User: The target is the 18 kDa heat shock protein from Ferrimicrobium, possibly just one domain of it: MVMRVDPYREFDRMVQSLVQRDARAVMPVDAYRIDDSYVVQFDLPGIDSEGLEVTVERNVLTVRAQRDIHHEDREQMVVAERFSGSLERSIYLGSDLDPQGVMAEYVDGVLTVKIPVHEAAKPRRIAVNHQSAKTAIAS
The starting design is a 77-residue minibinder: SREEDERDFRELAAELVEVFRRVKELFREQAKNGDGLRKEIPENASRLNSLREKLKYYKDRVPKELWEELVAELKAQ

Structure prediction before any mutation:
């Protein structure tokens, strides 16, 4: 056994081992680069217009999603695996993001965020929330 | 700047330590009983993982001593 040399790796391992004990915290994501942009897509079915918030800061994209699932008393649950409550997912995309041009769209339960890249970009906080559900009302 | 990065790192790290402690408490409560934690564990675990991602920005932006301090605090939880 080699003594720990990189404290960042130890930190990462400690947190990962703890959070992986709960498989219910799932917000699947794909991220890819095309031309001068990153595109990030999240599977977020059934989110209200007011339950979705997107921010970009310090080359990190953060999505917060609130889903309230309510069942009436007469509904006798047999299986209850859908998450109800708040979930958050952050994705570190590295340097070169331009927060000024971030766009977000929610269609068919998929949140798509497009983030431009440029060499001179400075990190900025951009709050893109609620507009996708009310403005982009796909359903 | 270096001073801003270290200050911001410390703020995020403190929040991560608190959420880490909370997740450990929730898992201990679940092991005893289990039921009423169906929302709390996923919510706090997702926040913890999010803070972990946010801290990646600082991997090469703060001294290793700050990472060592964070690890020590997590071990104390």
């Amino acid at each position: 056994m080699v003594m720990r040399v990189d404290p960042y790796r130890e930190f990462d391992r400690m947190v990962q081992s703890l959070v992986q004990r709960d498989a219910r915290a799932v917000m699947p994501v794909d991220a890819y680069r095309i031309d001068d942009s990153y595109v990030v897509q999240f599977d977020l079915p059934g989110i209200d217009s007011e339950g979705l918030e997107v921010t970009v800061e310090r080359n990190v994209l953060t999505v917060r999603a609130q889903r309230d699932i309510h069942h009436e008393d007469r509904e006798q649950m047999v299986v209850a695996e859908r998450f109800s409550g708040s979930l958050e997912r952050s994705i570190y995309l590295g340097s070169d993001l331009d927060p000024q041009g971030v766009m977000a769209e929610y269609v068919d339960g998929v949140l798509t965020v497009k983030i431009p890249v440029h060499e001179a970009a400075k990190p900025r906080r951009i709050a893109v929330n609620h507009q996708s559900a009310k403005t982009a009302i796909a359903s | 700047s270096r001073e801003e990065d270290e200050r911001d790192f410390r703020e995020l790290a403190a929040e991560l330590v608190e959420v880490f402690r909370r997740v450990k408490e929730l898992f201990r409560e679940q092991a005893k009983n289990g039921d009423g934690l169906r929302k709390e564990i996923p919510e706090n675990a997702s926040r913890l993982n999010s803070l972990r991602e946010k801290l990646k920005y600082y991997k090469d932006r703060v001294p290793k001593e700050l990472w060592e301090e964070l690890v020590a605090e997590l071990k104390a939880q």
Where do they meet?

Reply: All structures and binding outcomes here are computed, and none comes from an experiment. The site includes a helical stretch of the target from Pro7 to Ala23, with hydrophobic Phe11, Met14, Val15, Leu18 and Val19, which all three binder helices touch. The binder's second helix also runs along the target's strand around Ser86 to Tyr92, near loop residues Arg58 and Phe83. Each variant mutates the binder and is compared with the incumbent, the best design so far.

User: Binder Glu53, in the second helix, touches target Ser90 and hydrogen-bonds to the backbone of Tyr92. Is Glu53→Asp a neutral change for binding?

Reply: No, it's predicted to be highly detrimental. Asp53 touches target Ser90 and Ile91 but loses the hydrogen bond. The charge is unchanged, so the shorter side chain probably cannot reach that backbone.

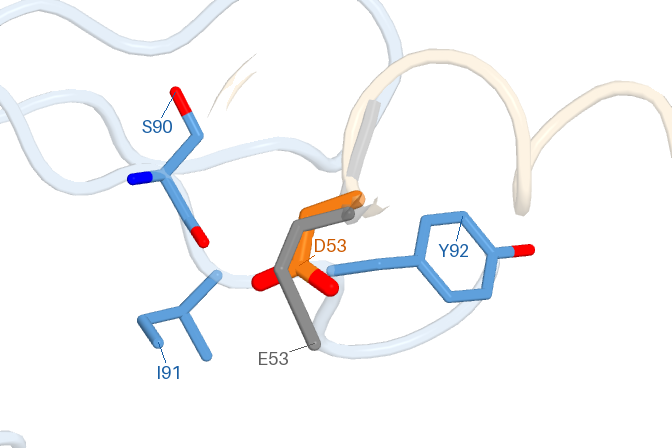
Glu53→Asp near target Ser90, Ile91 and Tyr92, with the old side chain gray, the new one orange and target residues blue. Only one of the repeated predictions is pictured each time, with dashes for its possible hydrogen bonds; the description keeps to bonds found in a majority of the models.

User: Binder Leu48, in the same helix, rests on target Val15 and Val19. True or false: with Leu48→Met plus Glu53→Asp, the binder no longer binds as well as the incumbent.

Reply: True, it's predicted to bind less well. Met48 trades target Val19 for Leu18, while Asp53 forms a salt bridge with target Arg89. The drop is smaller than with Asp53 alone, so methionine may partly compensate, but the backbone hydrogen bond is still missing.

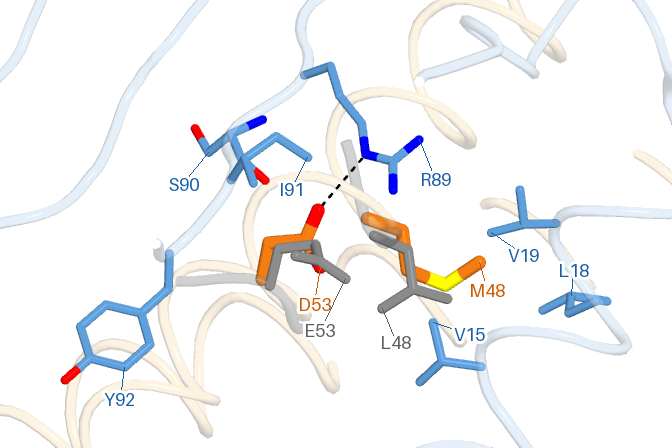
Leu48→Met and Glu53→Asp, with target Val15, Leu18, Val19, Arg89 and Tyr92.

User: Binder Phe20, in the first helix, contacts target Val15 and Leu18, and binder Arg47 forms a salt bridge with target Glu88, close to Arg64. Is Phe20→Ile with Arg47→Tyr tolerated without loss of affinity?

Reply: No, predicted affinity falls sharply. Ile20 keeps only target Leu18, Tyr47 has no steady partner, and the binder shifts position. Either the smaller hydrophobic side chain or the lost charge pair could be responsible.

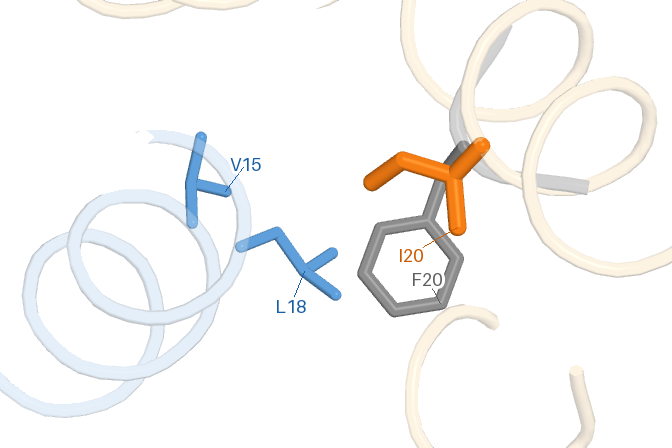
Phe20→Ile near target Val15 and Leu18, with the old binder laid onto the new pose.

User: Binder loop residue Leu37 grazes target Arg24, and binder Asn49 touches target Val19. Pick the word for binding with Leu37→Val and Asn49→His: stronger or weaker?

Reply: Neither; it's predicted to be about equal. Val37 makes no lasting contact, His49 moves to target Ala23, and binder Ala45 takes over Val19. These contacts seem replaceable, and the incumbent stays.

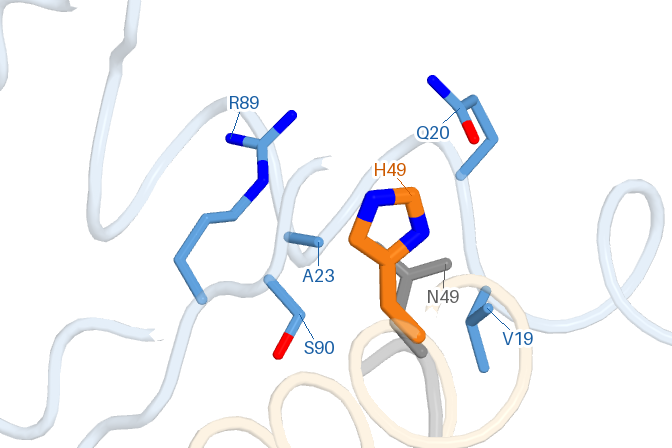
Asn49→His, with target Val19, Gln20 and Ala23.

User: Binder Pro42, early in the second helix, lies against target Arg24 and Phe83. Does binding survive Pro42→Val intact?

Reply: Yes, and it's predicted to improve, so this becomes the incumbent. Val42 keeps target Phe83 and gives up Arg24. Its branched hydrophobic side chain may suit the aromatic ring, or removing proline may relax the helix; no new contact explains the gain.

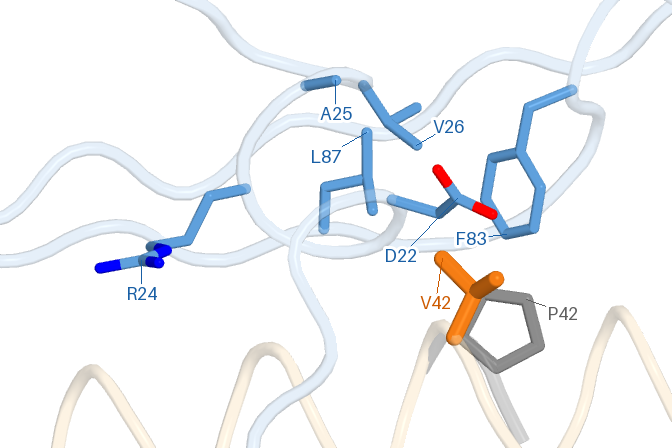
Pro42→Val, with target Arg24, Val26 and Phe83.

User: Binder Leu48 sits on target Val15 and Val19, and binder Lys64, in the third helix, touches target Pro7. Is Leu48→Ile with Lys64→Asn neutral?

Reply: No, the prediction is detrimental. Both keep their partners, though binder Asn49 loses target Val19. The contacts explain little; isoleucine's branching near the backbone might fit less well, but Asn64 could also be responsible.

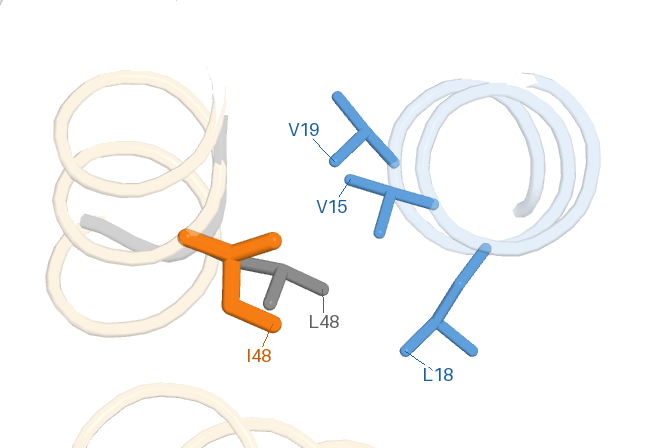
Leu48→Ile, with target Val15, Leu18 and Val19.

User: In the binder's second helix, Arg52 spans target Phe11, Val15 and Gln16 and forms a salt bridge with Asp12. Binder Tyr57 contacts target Arg58, Asn59 and Tyr92. True or false: with Arg52→Lys and Tyr57→Arg, binding falls below the incumbent's.

Reply: True, and by a large predicted margin. Lys52 keeps the salt bridge but loses target Gln16, while Arg57 ends up at target Met77 as the binder moves. Replacing an aromatic ring with a positive charge near target Arg58 is a plausible cause, though neither mutation is isolated.

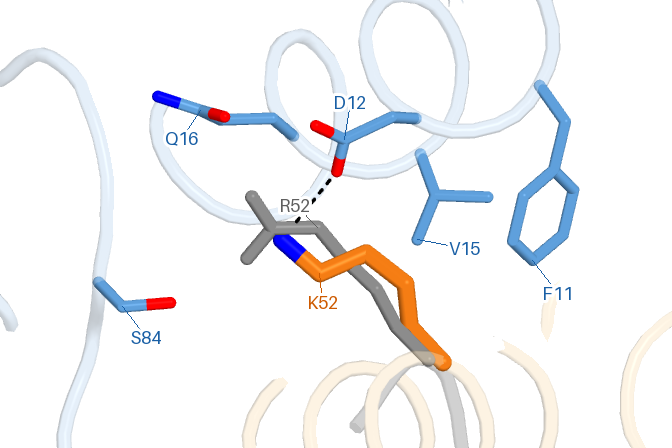
Arg52→Lys near target Phe11, Asp12, Val15 and Gln16, with the old binder laid onto the new pose.

User: Binder Glu43 hydrogen-bonds to the backbone of target Ser86. Is Glu43→Val tolerated?

Reply: Yes, with predicted affinity about unchanged, so the incumbent stays. Val43 only brushes target Phe83 and Ser86. Its side chain cannot hydrogen-bond, which suggests that this particular bond contributes little.

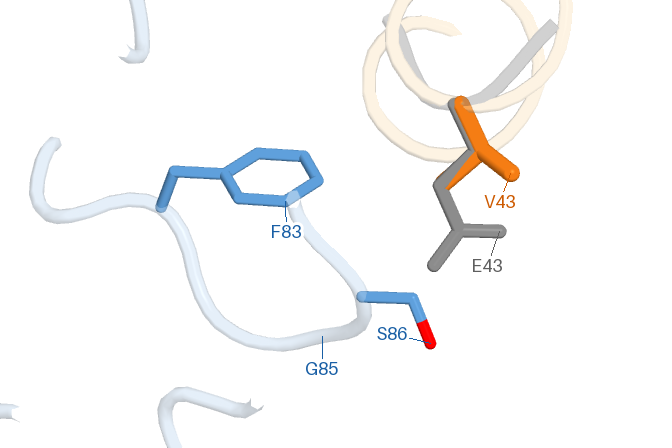
Glu43→Val, with target Phe83, Gly85 and Ser86.

User: Binder Tyr57 lies against target Arg58, Asn59 and Tyr92, while binder Trp67, in the third helix, covers target Pro7, Tyr8 and Phe11. With Tyr57→Asp and Trp67→Met, is binding stronger or weaker?

Reply: Much weaker, by prediction. Met67 keeps the same partners, but Asp57 has no stable contact and the pose changes. Both charges at position 57 accompany large losses, hinting that the ring matters, although losing tryptophan's broad surface may contribute here.

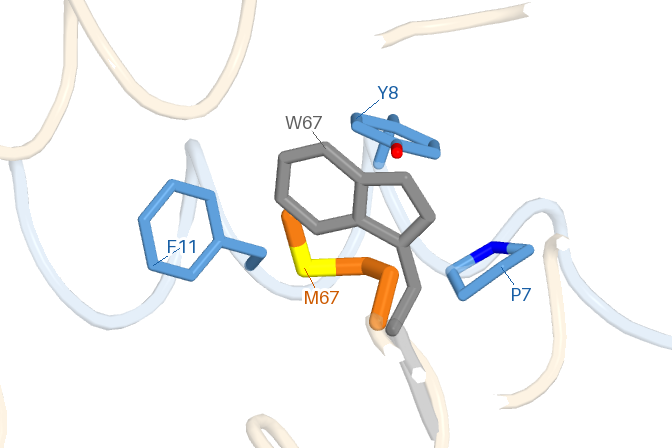
Trp67→Met near target Pro7, Tyr8 and Phe11, with the old binder laid onto the new pose.

User: Binder loop residue Arg61 skims target Asn59 and Tyr92. Binder Glu68, in the third helix, touches target Pro7 and forms a salt bridge with Arg4. Does binding survive Arg61→Thr with Glu68→Gln?

Reply: Yes, it's predicted to remain intact, without displacing the incumbent. Thr61 loses touch with the target, and Gln68 keeps only Pro7. The salt bridge appears dispensable, perhaps because water competes for it.

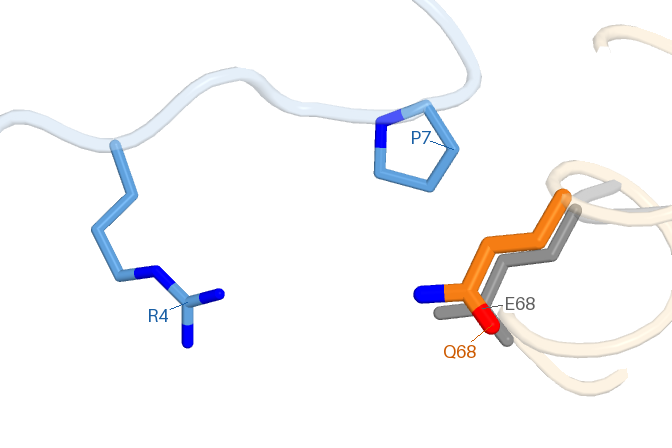
Glu68→Gln, with target Arg4 and Pro7.

User: In the binder's second helix, Lys39 touches target Phe83 and Lys56 touches target Tyr92. Is Lys39→Tyr with Lys56→Leu neutral?

Reply: No, it's computed to be detrimental. Tyr39 adds target Ser84 and a hydrogen bond to the backbone of Arg82, and Leu56 adds target Tyr8. These added contacts don't explain the loss, and neither mutation can be singled out.

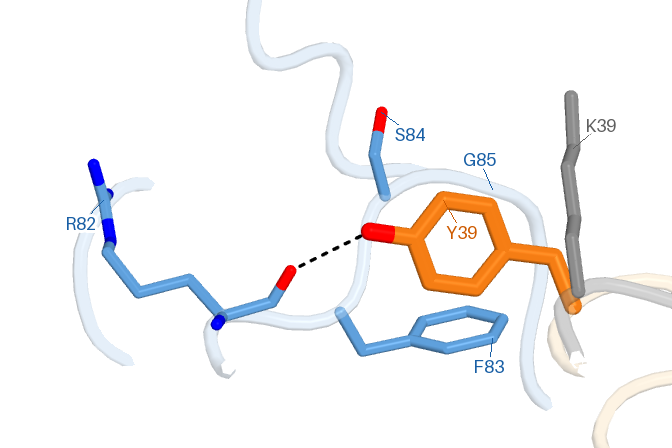
Lys39→Tyr, with target Arg82, Phe83 and Ser84.

User: Binder Phe27, in the first helix, contacts target Leu18 and Gln20, and binder Leu70, in the third, contacts target Phe11. True or false: with Phe27→Lys and Leu70→Met, the binder binds less well than the incumbent.

Reply: False; it's predicted to bind better, and both mutations carry forward. Lys27 hydrogen-bonds to the backbone of target Leu18 and forms a salt bridge with Asp22, while Met70 stays on Phe11. Lysine plausibly suits this spot, where the target's hydrophobic patch gives way to an acid, though the mutations come as a pair.

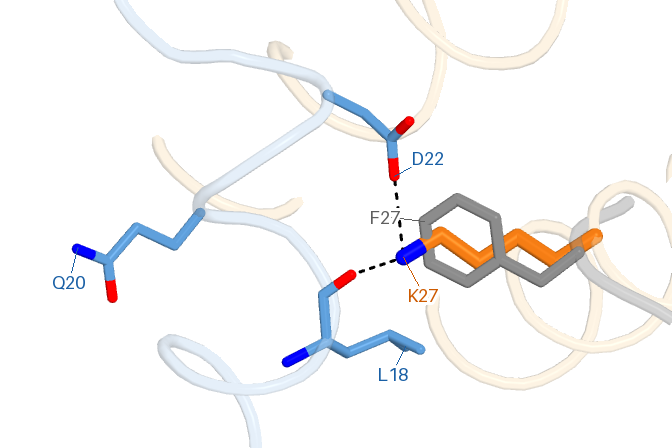
Phe27→Lys, with target Leu18, Gln20 and Asp22.

User: Binder Lys24 leans on target Leu18. Binder Glu53 touches target Ser90 and Ile91 and bonds to the Tyr92 backbone. Is Lys24→Glu with Glu53→Lys tolerated?

Reply: No, much of the predicted affinity is lost. Glu24 still touches target Leu18, but the binder is repositioned, placing Lys53 at target Ala80 and Arg82, and binder Lys27 loses its salt bridge. Lysine cannot accept a hydrogen bond as glutamate does, which fits the Asp53 result, though Glu24 may share responsibility.

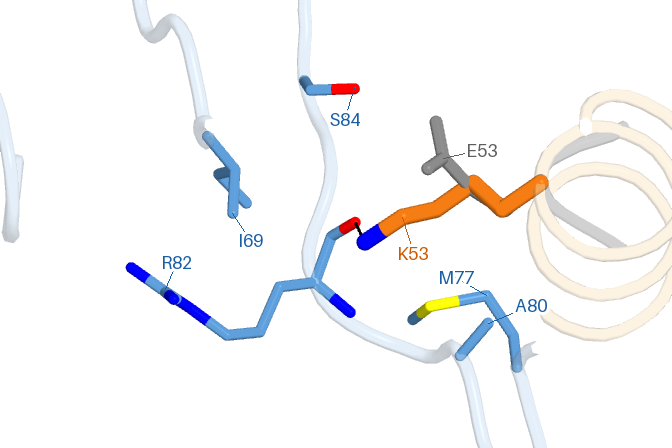
Glu53→Lys, with target Met77, Ala80 and Arg82, and the old binder laid onto the new pose.

User: In the incumbent, binder Glu68 touches only target Pro7. Does Glu68→Lys make binding stronger or weaker?

Reply: Neither; the prediction is about equal, and Glu68 stays. Lys68 also touches target Pro7, so this contact seems indifferent to charge.

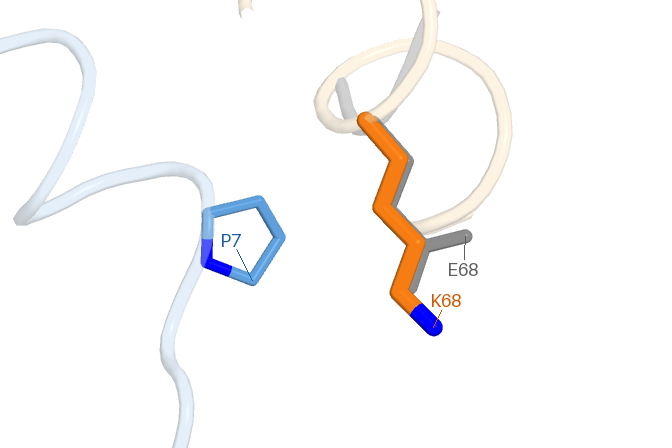
Glu68→Lys beside target Pro7.

User: Binder Lys59, late in the second helix, touches target Tyr8. Does binding survive Lys59→Ala together with Glu68→Ala, next to target Pro7?

Reply: Yes, modelled binding is intact, though no better. Both alanines keep their partners, suggesting that neither position needs a long or charged side chain.

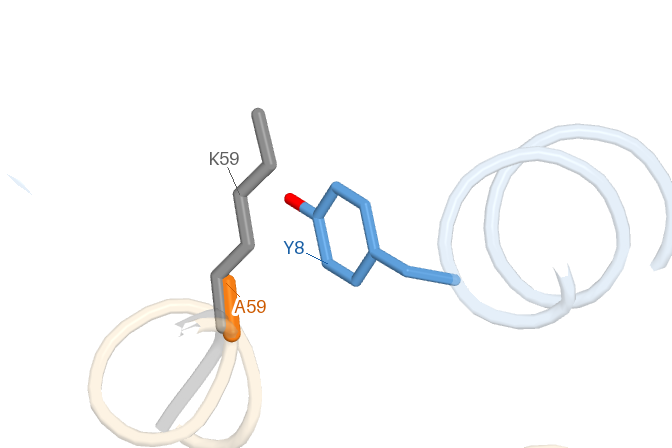
Lys59→Ala beside target Tyr8.

User: Binder Asp8, in the first helix, nestles against target Arg58 in a salt bridge, and binder Met70 touches target Phe11. Is Asp8→Glu with the reversion Met70→Leu neutral?

Reply: Yes, it's predicted to be neutral, so the incumbent stands. Glu8 keeps the salt bridge and Leu70 keeps target Phe11. Unless the two changes cancel out, this points to Lys27 as the main source of the earlier gain.

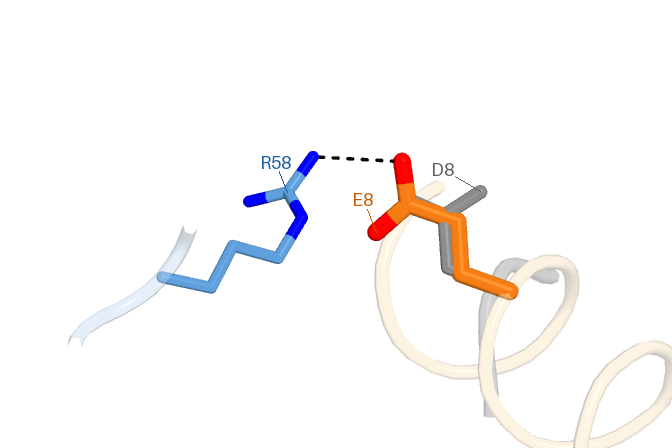
Asp8→Glu beside target Arg58.

User: Binder Leu16, in the first helix, contacts target Phe11 and Val15, and binder Glu68 still touches target Pro7. True or false: Leu16→Ala with Glu68→Arg binds less well than the incumbent.

Reply: False; it's expected to bind about as well, and the incumbent remains. Ala16 no longer reaches the target, while Arg68 touches target Pro7 and the like-charged Arg4. Binder Leu74 gains target Phe11, so other side chains may cover for the missing leucine.

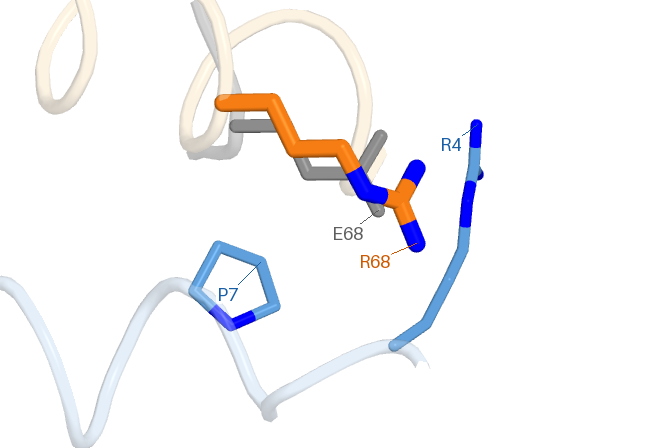
Glu68→Arg, with target Arg4 and Pro7.

User: Binder Phe20 contacts target Met14, Val15 and Leu18, and binder Leu48 contacts target Val15 and Val19. Is Phe20→Trp with Leu48→Phe tolerated?

Reply: No, predicted affinity drops. Trp20 keeps its partners, but Phe48 loses target Val19, binder Leu16 loses Val15, and binder Lys24 loses Leu18. Two larger rings may crowd this patch, though their separate effects are unknown.

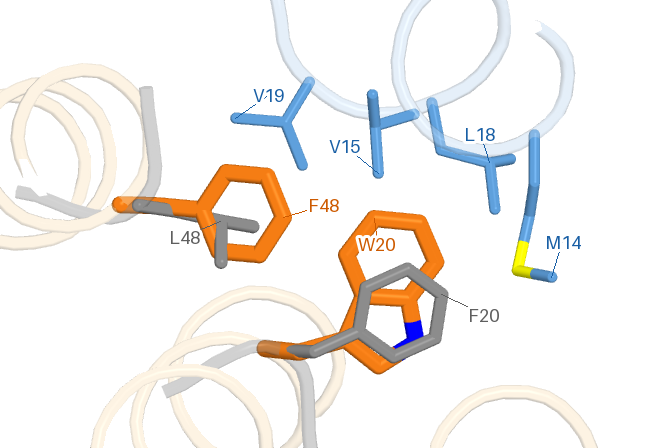
Phe20→Trp and Leu48→Phe, with target Met14, Val15, Leu18 and Val19.

User: Which design is best overall?

Reply: The one carrying Phe27→Lys, Pro42→Val and Leu70→Met, which is predicted to bind far better than the start, with a confidently modelled interface: SREEDERDFRELAAELVEVFRRVKELKREQAKNGDGLRKEIVENASRLNSLREKLKYYKDRVPKELWEEMVAELKAQ

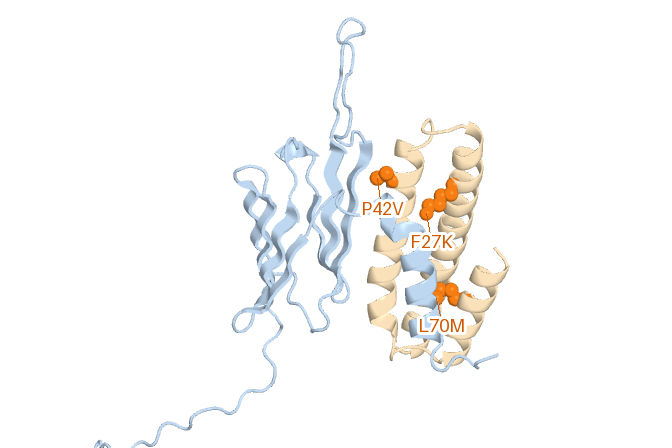
The final complex, with the target pale blue, the binder pale orange and side chains that differ from the start as orange spheres.

User: What does this target want from a binder?

Reply: The predictions favor hydrophobic side chains along the target's helical stretch: binder Phe20 and Leu48 around Val15, Trp67 over Pro7, Tyr8 and Phe11, and methionine or leucine at 70. Binder Arg52 joins that patch while pairing with target Asp12. They also favor binder Glu53 reaching the Tyr92 backbone, Tyr57 against target Arg58 and Tyr92, an acid at binder position 8 for Arg58, Lys27 for target Asp22, and Val42 on target Phe83.

Binder positions 16, 37, 43, 49, 59, 61 and especially 68 look forgiving. The predictions argue against shortening Glu53 or reversing its charge, putting a charge at 57, and resizing or reshaping the side chains at 20 and 48. Of these warnings, only shortening Glu53 rests on a lone mutation; the others are inferred from pairs.